# Refining a nanobody against ribosomal protein bL9

The target is bL9, a protein of the large subunit of the bacterial ribosome.

Target sequence: MKIILNEDVENLGGLGDIVEVKPGFARNYLFPRKLALQYNKHNEEMIKFKKIKARKKIEMEKLSAMELKQKLEELTLTITKKAGESETLFGSVTTMEIQGKLEEMGITLDKKKFHLEEPIKKLGLHVGKVKLMEEIEAELKIEVVKEGEDTETND

The binder is a nanobody of 123 residues, numbered sequentially rather than by an antibody scheme.

Starting sequence: QVQLQESGGGLVQAGGSLRLSCAASGQTSSIYYMGWFRQAPGKEREFVALIRLRGGRPYYADSVQGRFTISRDNAETTVYLQMNSLKPEDTAVYYCAAAPRGGSVWSASSAYWGQGTQVTVSS

Predicted structure:
């Protein structure tokens, strides 16, 4: 019995593959679970359209991730902290503080996407990595400045 | 628009010194960061030094820390890169970059770039 797969099915094939199976397996397992359809021209065209729609969705998600990457990489976040003479902070800058600063700018990130190996404990420039999507990662620049430094613009 | 003009590049023997200048013109009141990148043949452009114009805080790449000094003259919106103890691996085109507050000199879309000046260090 010829069938066309409606999903990726382990050990059988991928979406849109045309496969020969025993009629009982199709009727009692594949069709009730909507894992496959009877092979005909109508179902072949329907699955072809389903594949195009899925690819278009992934392309849109990639475009959105690339736009966010560009937005994040255009920024340098400035965080003011108290520090001693050795450039060591009296406290630290945490992932939560950085996420809060981004939210003030209208950017919301999932905690799992923002990776900071350790809390920032020193003044200076630091990089946080944000994984937006498979193979799409942004580098966020973070400047930690000492409280009392002149960092304000003179308008 | 902001225009950046580098100068001071040239040929120098290893161990020698060179001073680069970058003058900004145009709408310079918005510039908050200025700095230097370099690009050797066949390599990607790499960060060298950055200075925040307010407060004069400098930052350096590890490869040049202790050998290079970035400084500024805010009266004319000019930055300098003093390069000491030059090595053949410092050979590159050096680019000046500038960015506004909250912006990044690493961003192609928000940063201003100069045309570059060639620095060649012979052994």

All structures and binding outcomes here are computed, not measured.

The site on the target is rich in acidic residues. It includes the stretch from Glu74 to Thr76, a patch formed by Gly124, Leu125, Lys141 and Glu143, and the tail from Glu149 onward. The binder's CDR3 runs along the first stretch, while its Tyr33, Arg52 and Tyr59 converge on target Glu143. Each mutant is built on and compared with the baseline, the best design so far.

## 1. Mutant R57E, R101L, G102A

Introduced into the starting design, R57E, R101L and G102A produce a large predicted loss in binding. In the baseline, CDR2 Arg57 forms a salt bridge with target Glu87. In CDR3, Arg101 hydrogen-bonds to the backbone of target Thr151, and Gly102 pairs backbone to backbone with target Thr76.

The mutant cannot be placed reliably on the target. A glutamate facing Glu87 could turn attraction into repulsion, but the three effects cannot be separated.

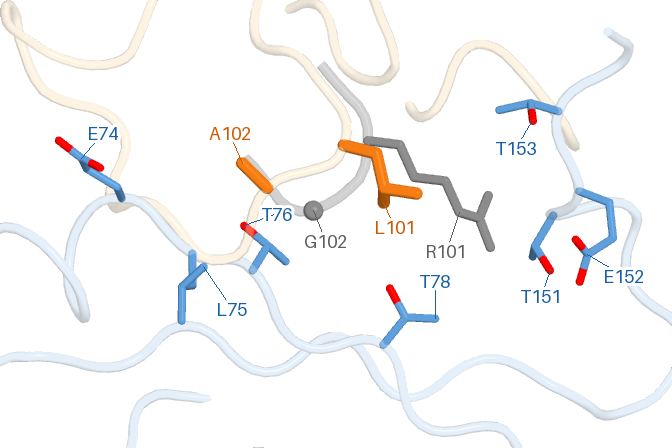
R101L and G102A overlaid on the baseline pose near target Thr76 and Thr151, with old side chains gray, new ones orange and target residues blue. In every panel, a dashed line is a polar contact in that particular model; the discussion ignores those that don't recur across predictions.

## 2. Mutant Y59R, G102L, W106E

With Y59R, G102L and W106E, predicted affinity falls far below the baseline. CDR2 Tyr59 normally rests against target Gly124 and Leu125 and hydrogen-bonds to Glu143, while CDR3 Trp106 covers target Leu125 and Lys141.

No dependable pose emerges. Replacing both aromatic rings with charged groups plausibly strips the cover from Leu125, although the leucine at binder position 102 may also contribute.

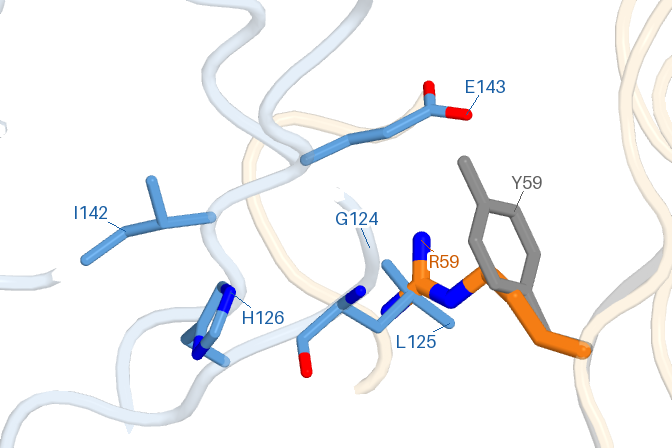
Y59R overlaid on the baseline pose near target Gly124, Leu125 and Glu143.

## 3. Mutant Y33K, R101F

Consider Y33K with R101F, a pair expected to worsen binding sharply. CDR1 Tyr33 lies against target Thr76 and Glu143 and hydrogen-bonds to the latter. Lysine offers a complementary charge but no flat ring, and phenylalanine cannot make Arg101's side-chain hydrogen bonds. The mutant's placement is uncertain, and either substitution could be responsible.

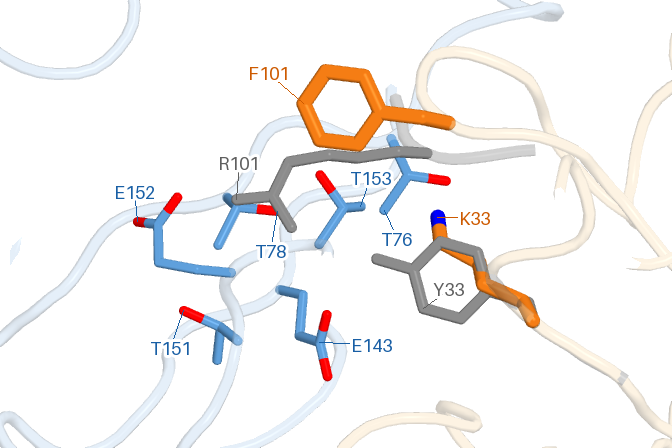
Y33K and R101F overlaid on the baseline pose near target Thr76, Glu143 and Thr151.

## 4. Mutant Y33Q, G102K, G103I

The affinity of the Y33Q, G102K, G103I mutant is estimated to be much lower than the baseline's. It gives up the Tyr33 ring and adds bulk at two CDR3 glycines whose backbones hydrogen-bond to target Thr76. Glycine permits backbone shapes that other residues resist, so loop strain is possible, but no credible complex is available to show it.

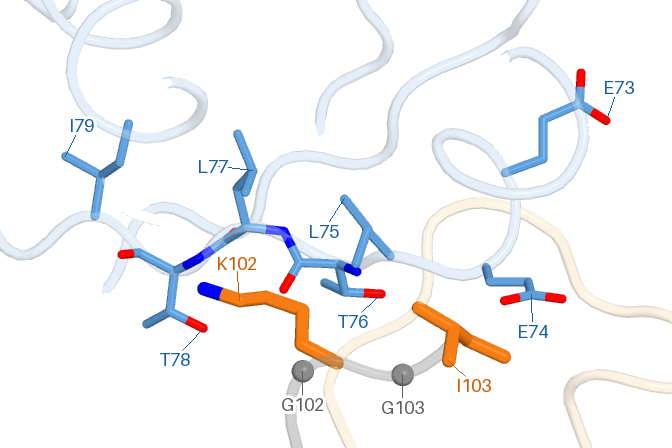
G102K and G103I overlaid on the baseline pose near target Glu74, Leu75 and Thr76.

## 5. Mutant Y32V

Introducing Y32V greatly decreases predicted affinity. CDR1 Tyr32 only grazes target Thr151, yet the valine mutant has no well-defined binding pose. The contacts do not explain this result; the ring may help support the neighboring loops. The starting design remains the baseline.

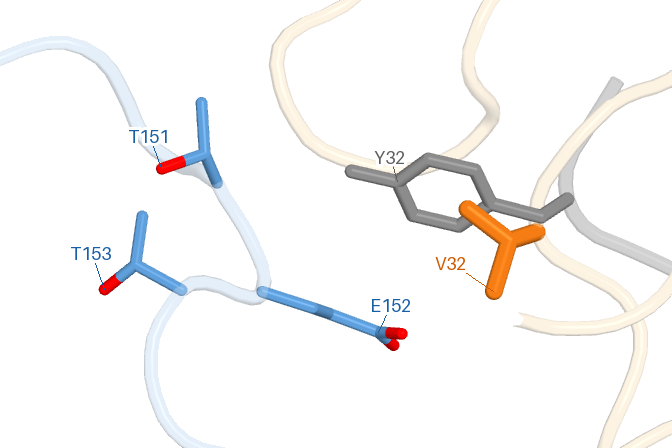
Y32V near target Thr151, Glu152 and Thr153.

## 6. Mutant G103V

G103V leaves the nanobody a stronger predicted binder. Gly103's backbone hydrogen bond to target Thr76 disappears, and the valine only brushes target Glu74, Leu75 and Thr76.

The gains lie elsewhere: binder Tyr32 hydrogen-bonds to target Asp150, Tyr33 hydrogen-bonds to target Thr78, and Arg101 settles against that same threonine. Because valine restricts backbone motion, it may favor a CDR3 shape that seats its neighbors better. This mutant becomes the baseline.

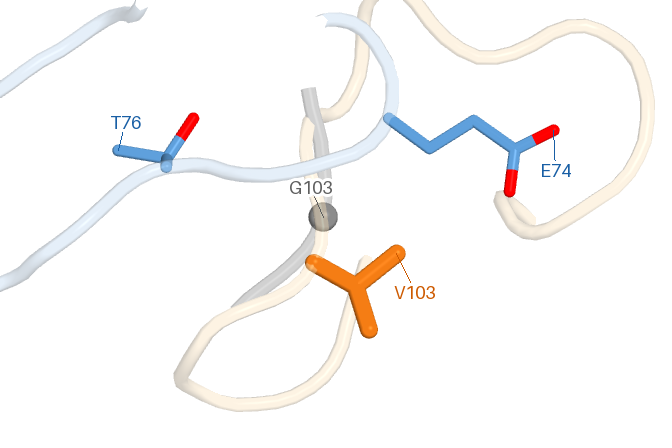
G103V beside target Glu74 and Thr76.

## 7. Mutant R101Y, S104N, V105I

Added to the new baseline, R101Y, S104N and V105I produce a predicted gain in binding. Binder Tyr101 keeps the arginine's contact with target Thr78, but exchanges a salt bridge to target Asp150 for a hydrogen bond to target Lys101. Asn104 retains the serine's backbone pairing with target Glu74 and also hydrogen-bonds to the backbone of target Glu73. Ile105 lightly touches target Thr76, where valine had no lasting contact.

Binder Val103 now makes the backbone bond to Thr76, while Tyr32 loses its bond to Asp150, Ser107 its packing on Glu74 and Ser109 its bond to Glu74. A closer fit along CDR3 may outweigh these losses, though no single substitution can be credited. All three are carried forward.

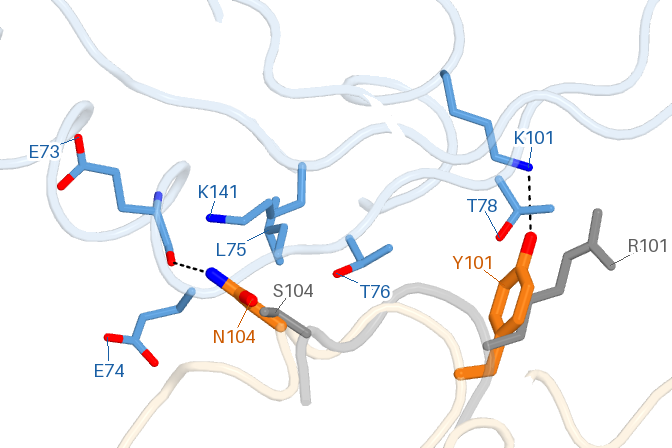
R101Y and S104N near target Glu73, Glu74, Thr78 and Lys101.

## 8. Mutant Y101Q, N104P

With Y101Q and N104P, modelled affinity drops steeply relative to the baseline, and no trustworthy pose remains. Glutamine removes the ring lying on target Thr78. Proline lacks both a backbone NH and asparagine's side-chain amide, so it could disrupt the hydrogen bonds to target Glu73 and Glu74.

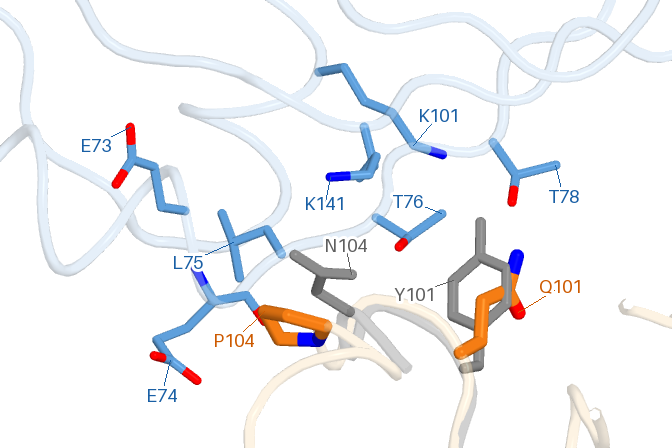
Y101Q and N104P overlaid on the baseline pose near target Glu73, Glu74 and Thr78.

## 9. Mutant V103L

Consider V103L, which is predicted to worsen binding. Leucine keeps the backbone bond to target Thr76. However, binder Tyr101 loses its hydrogen bond to target Lys101, and binder Ser107 and Ser110 lose theirs to target Glu74. The longer side chain, branching farther from the backbone, may shift the loop. Valine stays.

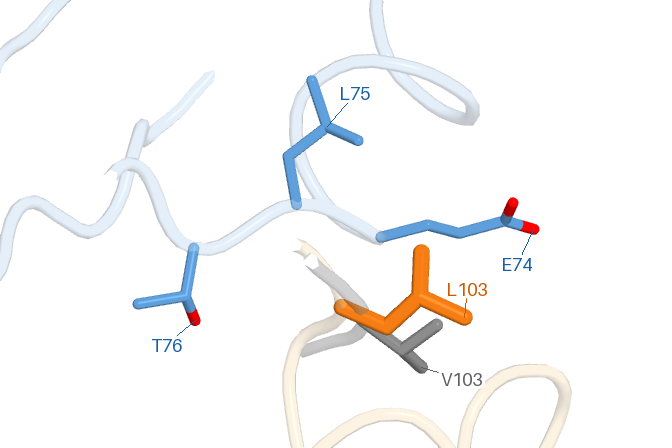
V103L beside target Glu74, Leu75 and Thr76.

## 10. Mutant Y33R

The Y33R mutant's affinity is estimated to be far below the baseline's. Arginine could in principle pair with target Glu143, but the complex is no longer modelled convincingly. This isolated change suggests that positive charge cannot replace tyrosine's combination of a ring against target Thr76 and a hydrogen bond to Glu143, consistent with the earlier lysine and glutamine mutants.

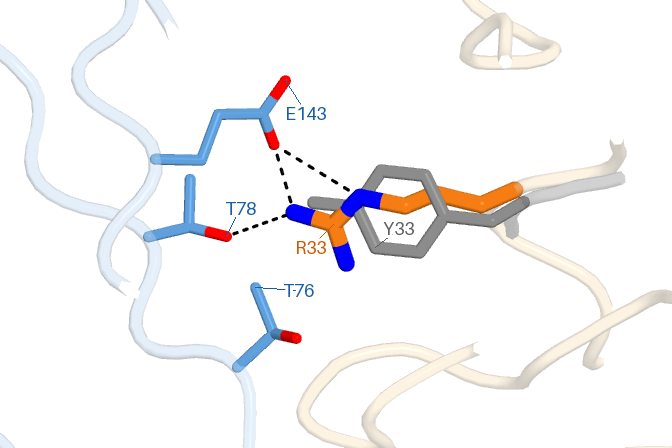
Y33R near target Thr76, Thr78 and Glu143.

## 11. Mutant Y101L

Introducing Y101L sharply decreases predicted affinity and leaves the pose unresolved. Leucine is shorter than tyrosine and cannot hydrogen-bond to target Lys101. Both arginine and tyrosine have rested on target Thr78 from this position, so a long side chain with a flat, polar end may suit it better than a purely aliphatic one.

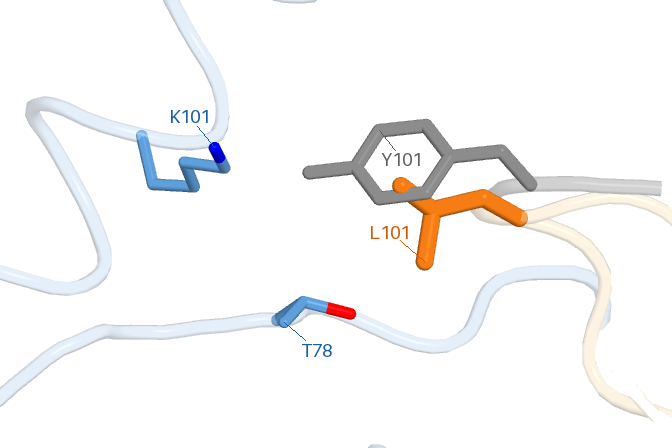
Y101L overlaid on the baseline pose near target Thr78 and Lys101.

## 12. Mutant Y59Q, N104H

Y59Q and N104H leave the nanobody a much weaker predicted binder, without a reliable pose. Glutamine cannot reproduce Tyr59's broad contact with target Gly124 and Leu125, and histidine may fit poorly where Asn104 meets the backbone of target Glu73. Their individual effects are unknown.

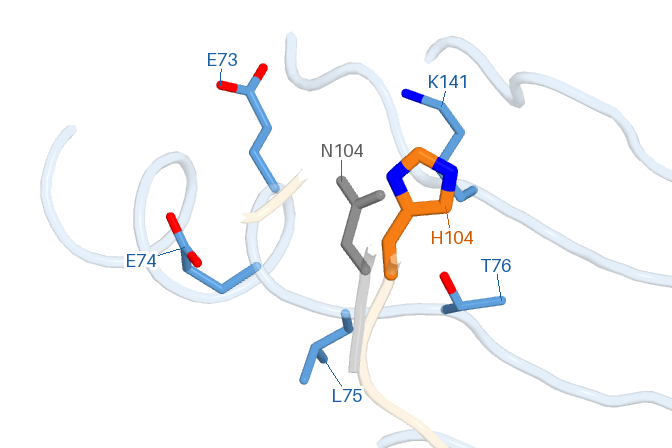
N104H overlaid on the baseline pose near target Glu73, Glu74 and Leu75.

## 13. Mutant R54V, R57S, V103I

Introduced together, R54V, R57S and V103I produce a large predicted loss in binding. In the baseline, CDR2 Arg54 lies against target Asp150, Arg57 pairs with target Glu87, and Val103 bonds to target Thr76. The mutant's position on the target is unclear. Removing two positive charges from an acidic interface is a plausible cause, though isoleucine may also disturb CDR3.

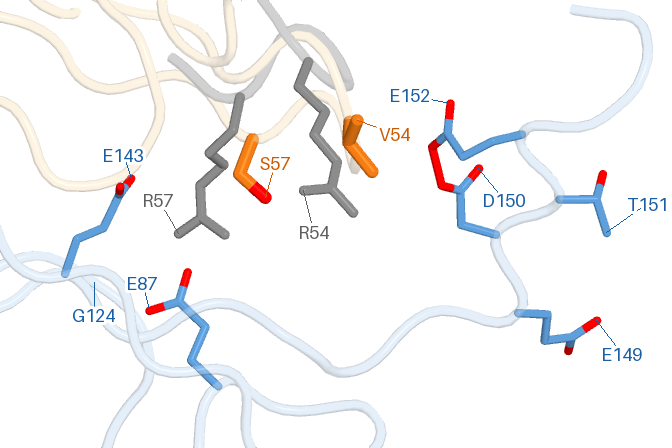
R54V and R57S near target Glu87, Glu149 and Asp150.

## 14. Mutant G102R

With G102R, predicted affinity roughly matches the baseline. Arginine preserves the backbone pairing with target Thr76, reaches target Met105 and forms a salt bridge with target Asp155. Meanwhile, binder Tyr101 loses its bond to target Lys101.

There is evidently room for a long side chain here, but the gains may be offset by that loss or by the cost of immobilizing a flexible arginine. The baseline keeps glycine.

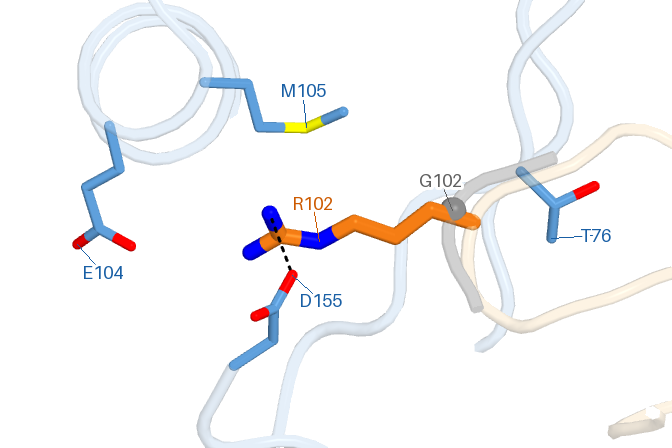
G102R near target Thr76, Met105 and Asp155.

## 15. Mutant G102M, S107K

Consider G102M with S107K, a pair expected to improve binding. Binder Met102 keeps the backbone pairing with target Thr76 and nestles against target Thr78, Lys101 and Met105, a surface that suits a flexible, nonpolar chain. Binder Lys107 trades serine's hydrogen bond to target Glu74 for a salt bridge with Glu73.

The target's tail also gains partners: binder Gly55 pairs with the backbone of Glu152, framework Arg72 forms a salt bridge with Asp155, and framework Asn74 bonds to the backbone of Thr153. Binder Tyr101 loses its bond to target Lys101, Val103 its bond to Thr76, and Trp106 its contact with Leu125. Both substitutions are kept, although their shares of the gain are unknown.

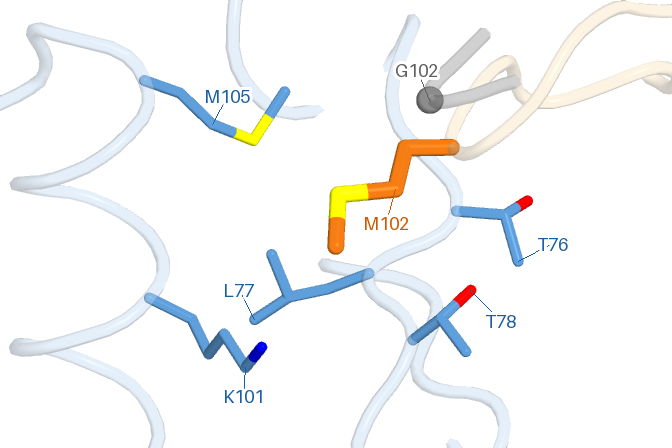
G102M near target Thr76, Thr78, Lys101 and Met105.

## What the predictions favor

The best design carries R101Y, G102M, G103V, S104N, V105I and S107K. It is predicted to bind far better than the start, with moderate confidence in the modelled interface.

Final sequence: QVQLQESGGGLVQAGGSLRLSCAASGQTSSIYYMGWFRQAPGKEREFVALIRLRGGRPYYADSVQGRFTISRDNAETTVYLQMNSLKPEDTAVYYCAAAPYMVNIWKASSAYWGQGTQVTVSS

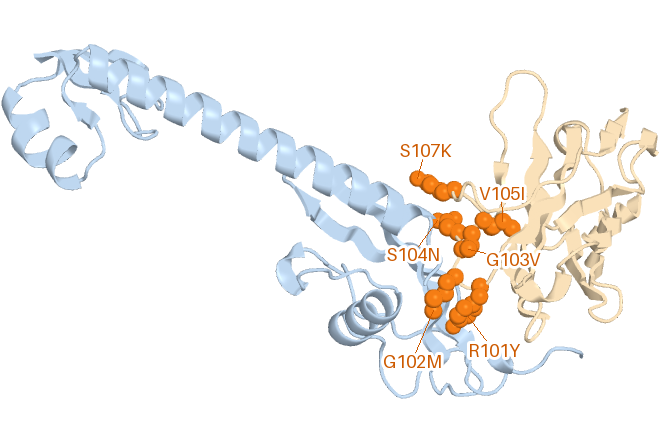
The final complex, with the target pale blue, the binder pale orange and side chains that differ from the start as orange spheres.

The predictions favor binder tyrosines at positions 33 and 59 around target Glu143, and another at 101 against target Thr78. They also favor retaining Tyr32, despite its slight contact, and probably Trp106 against target Lys141. Basic binder residues complement the acidic surface: Arg52 meets Glu143 and Glu149, Arg54 meets Asp150, Arg57 meets Glu87, Arg72 meets Asp155, and Lys107 meets Glu73.

In CDR3, the favored arrangement preserves backbone pairing with target Glu74 and Thr76. It places a flexible, nonpolar chain at 102, a compact valine at 103 and a small polar residue at 104.

The clearest changes to avoid are valine at 32, arginine at 33, and leucine at 101 or 103. Proline at 104 and removal of Tyr59 or the CDR2 arginines also look unfavorable, though they appear only in combinations. Even on this acidic site, added positive charge is no guarantee of better predicted binding, particularly when it costs a well-placed aromatic ring.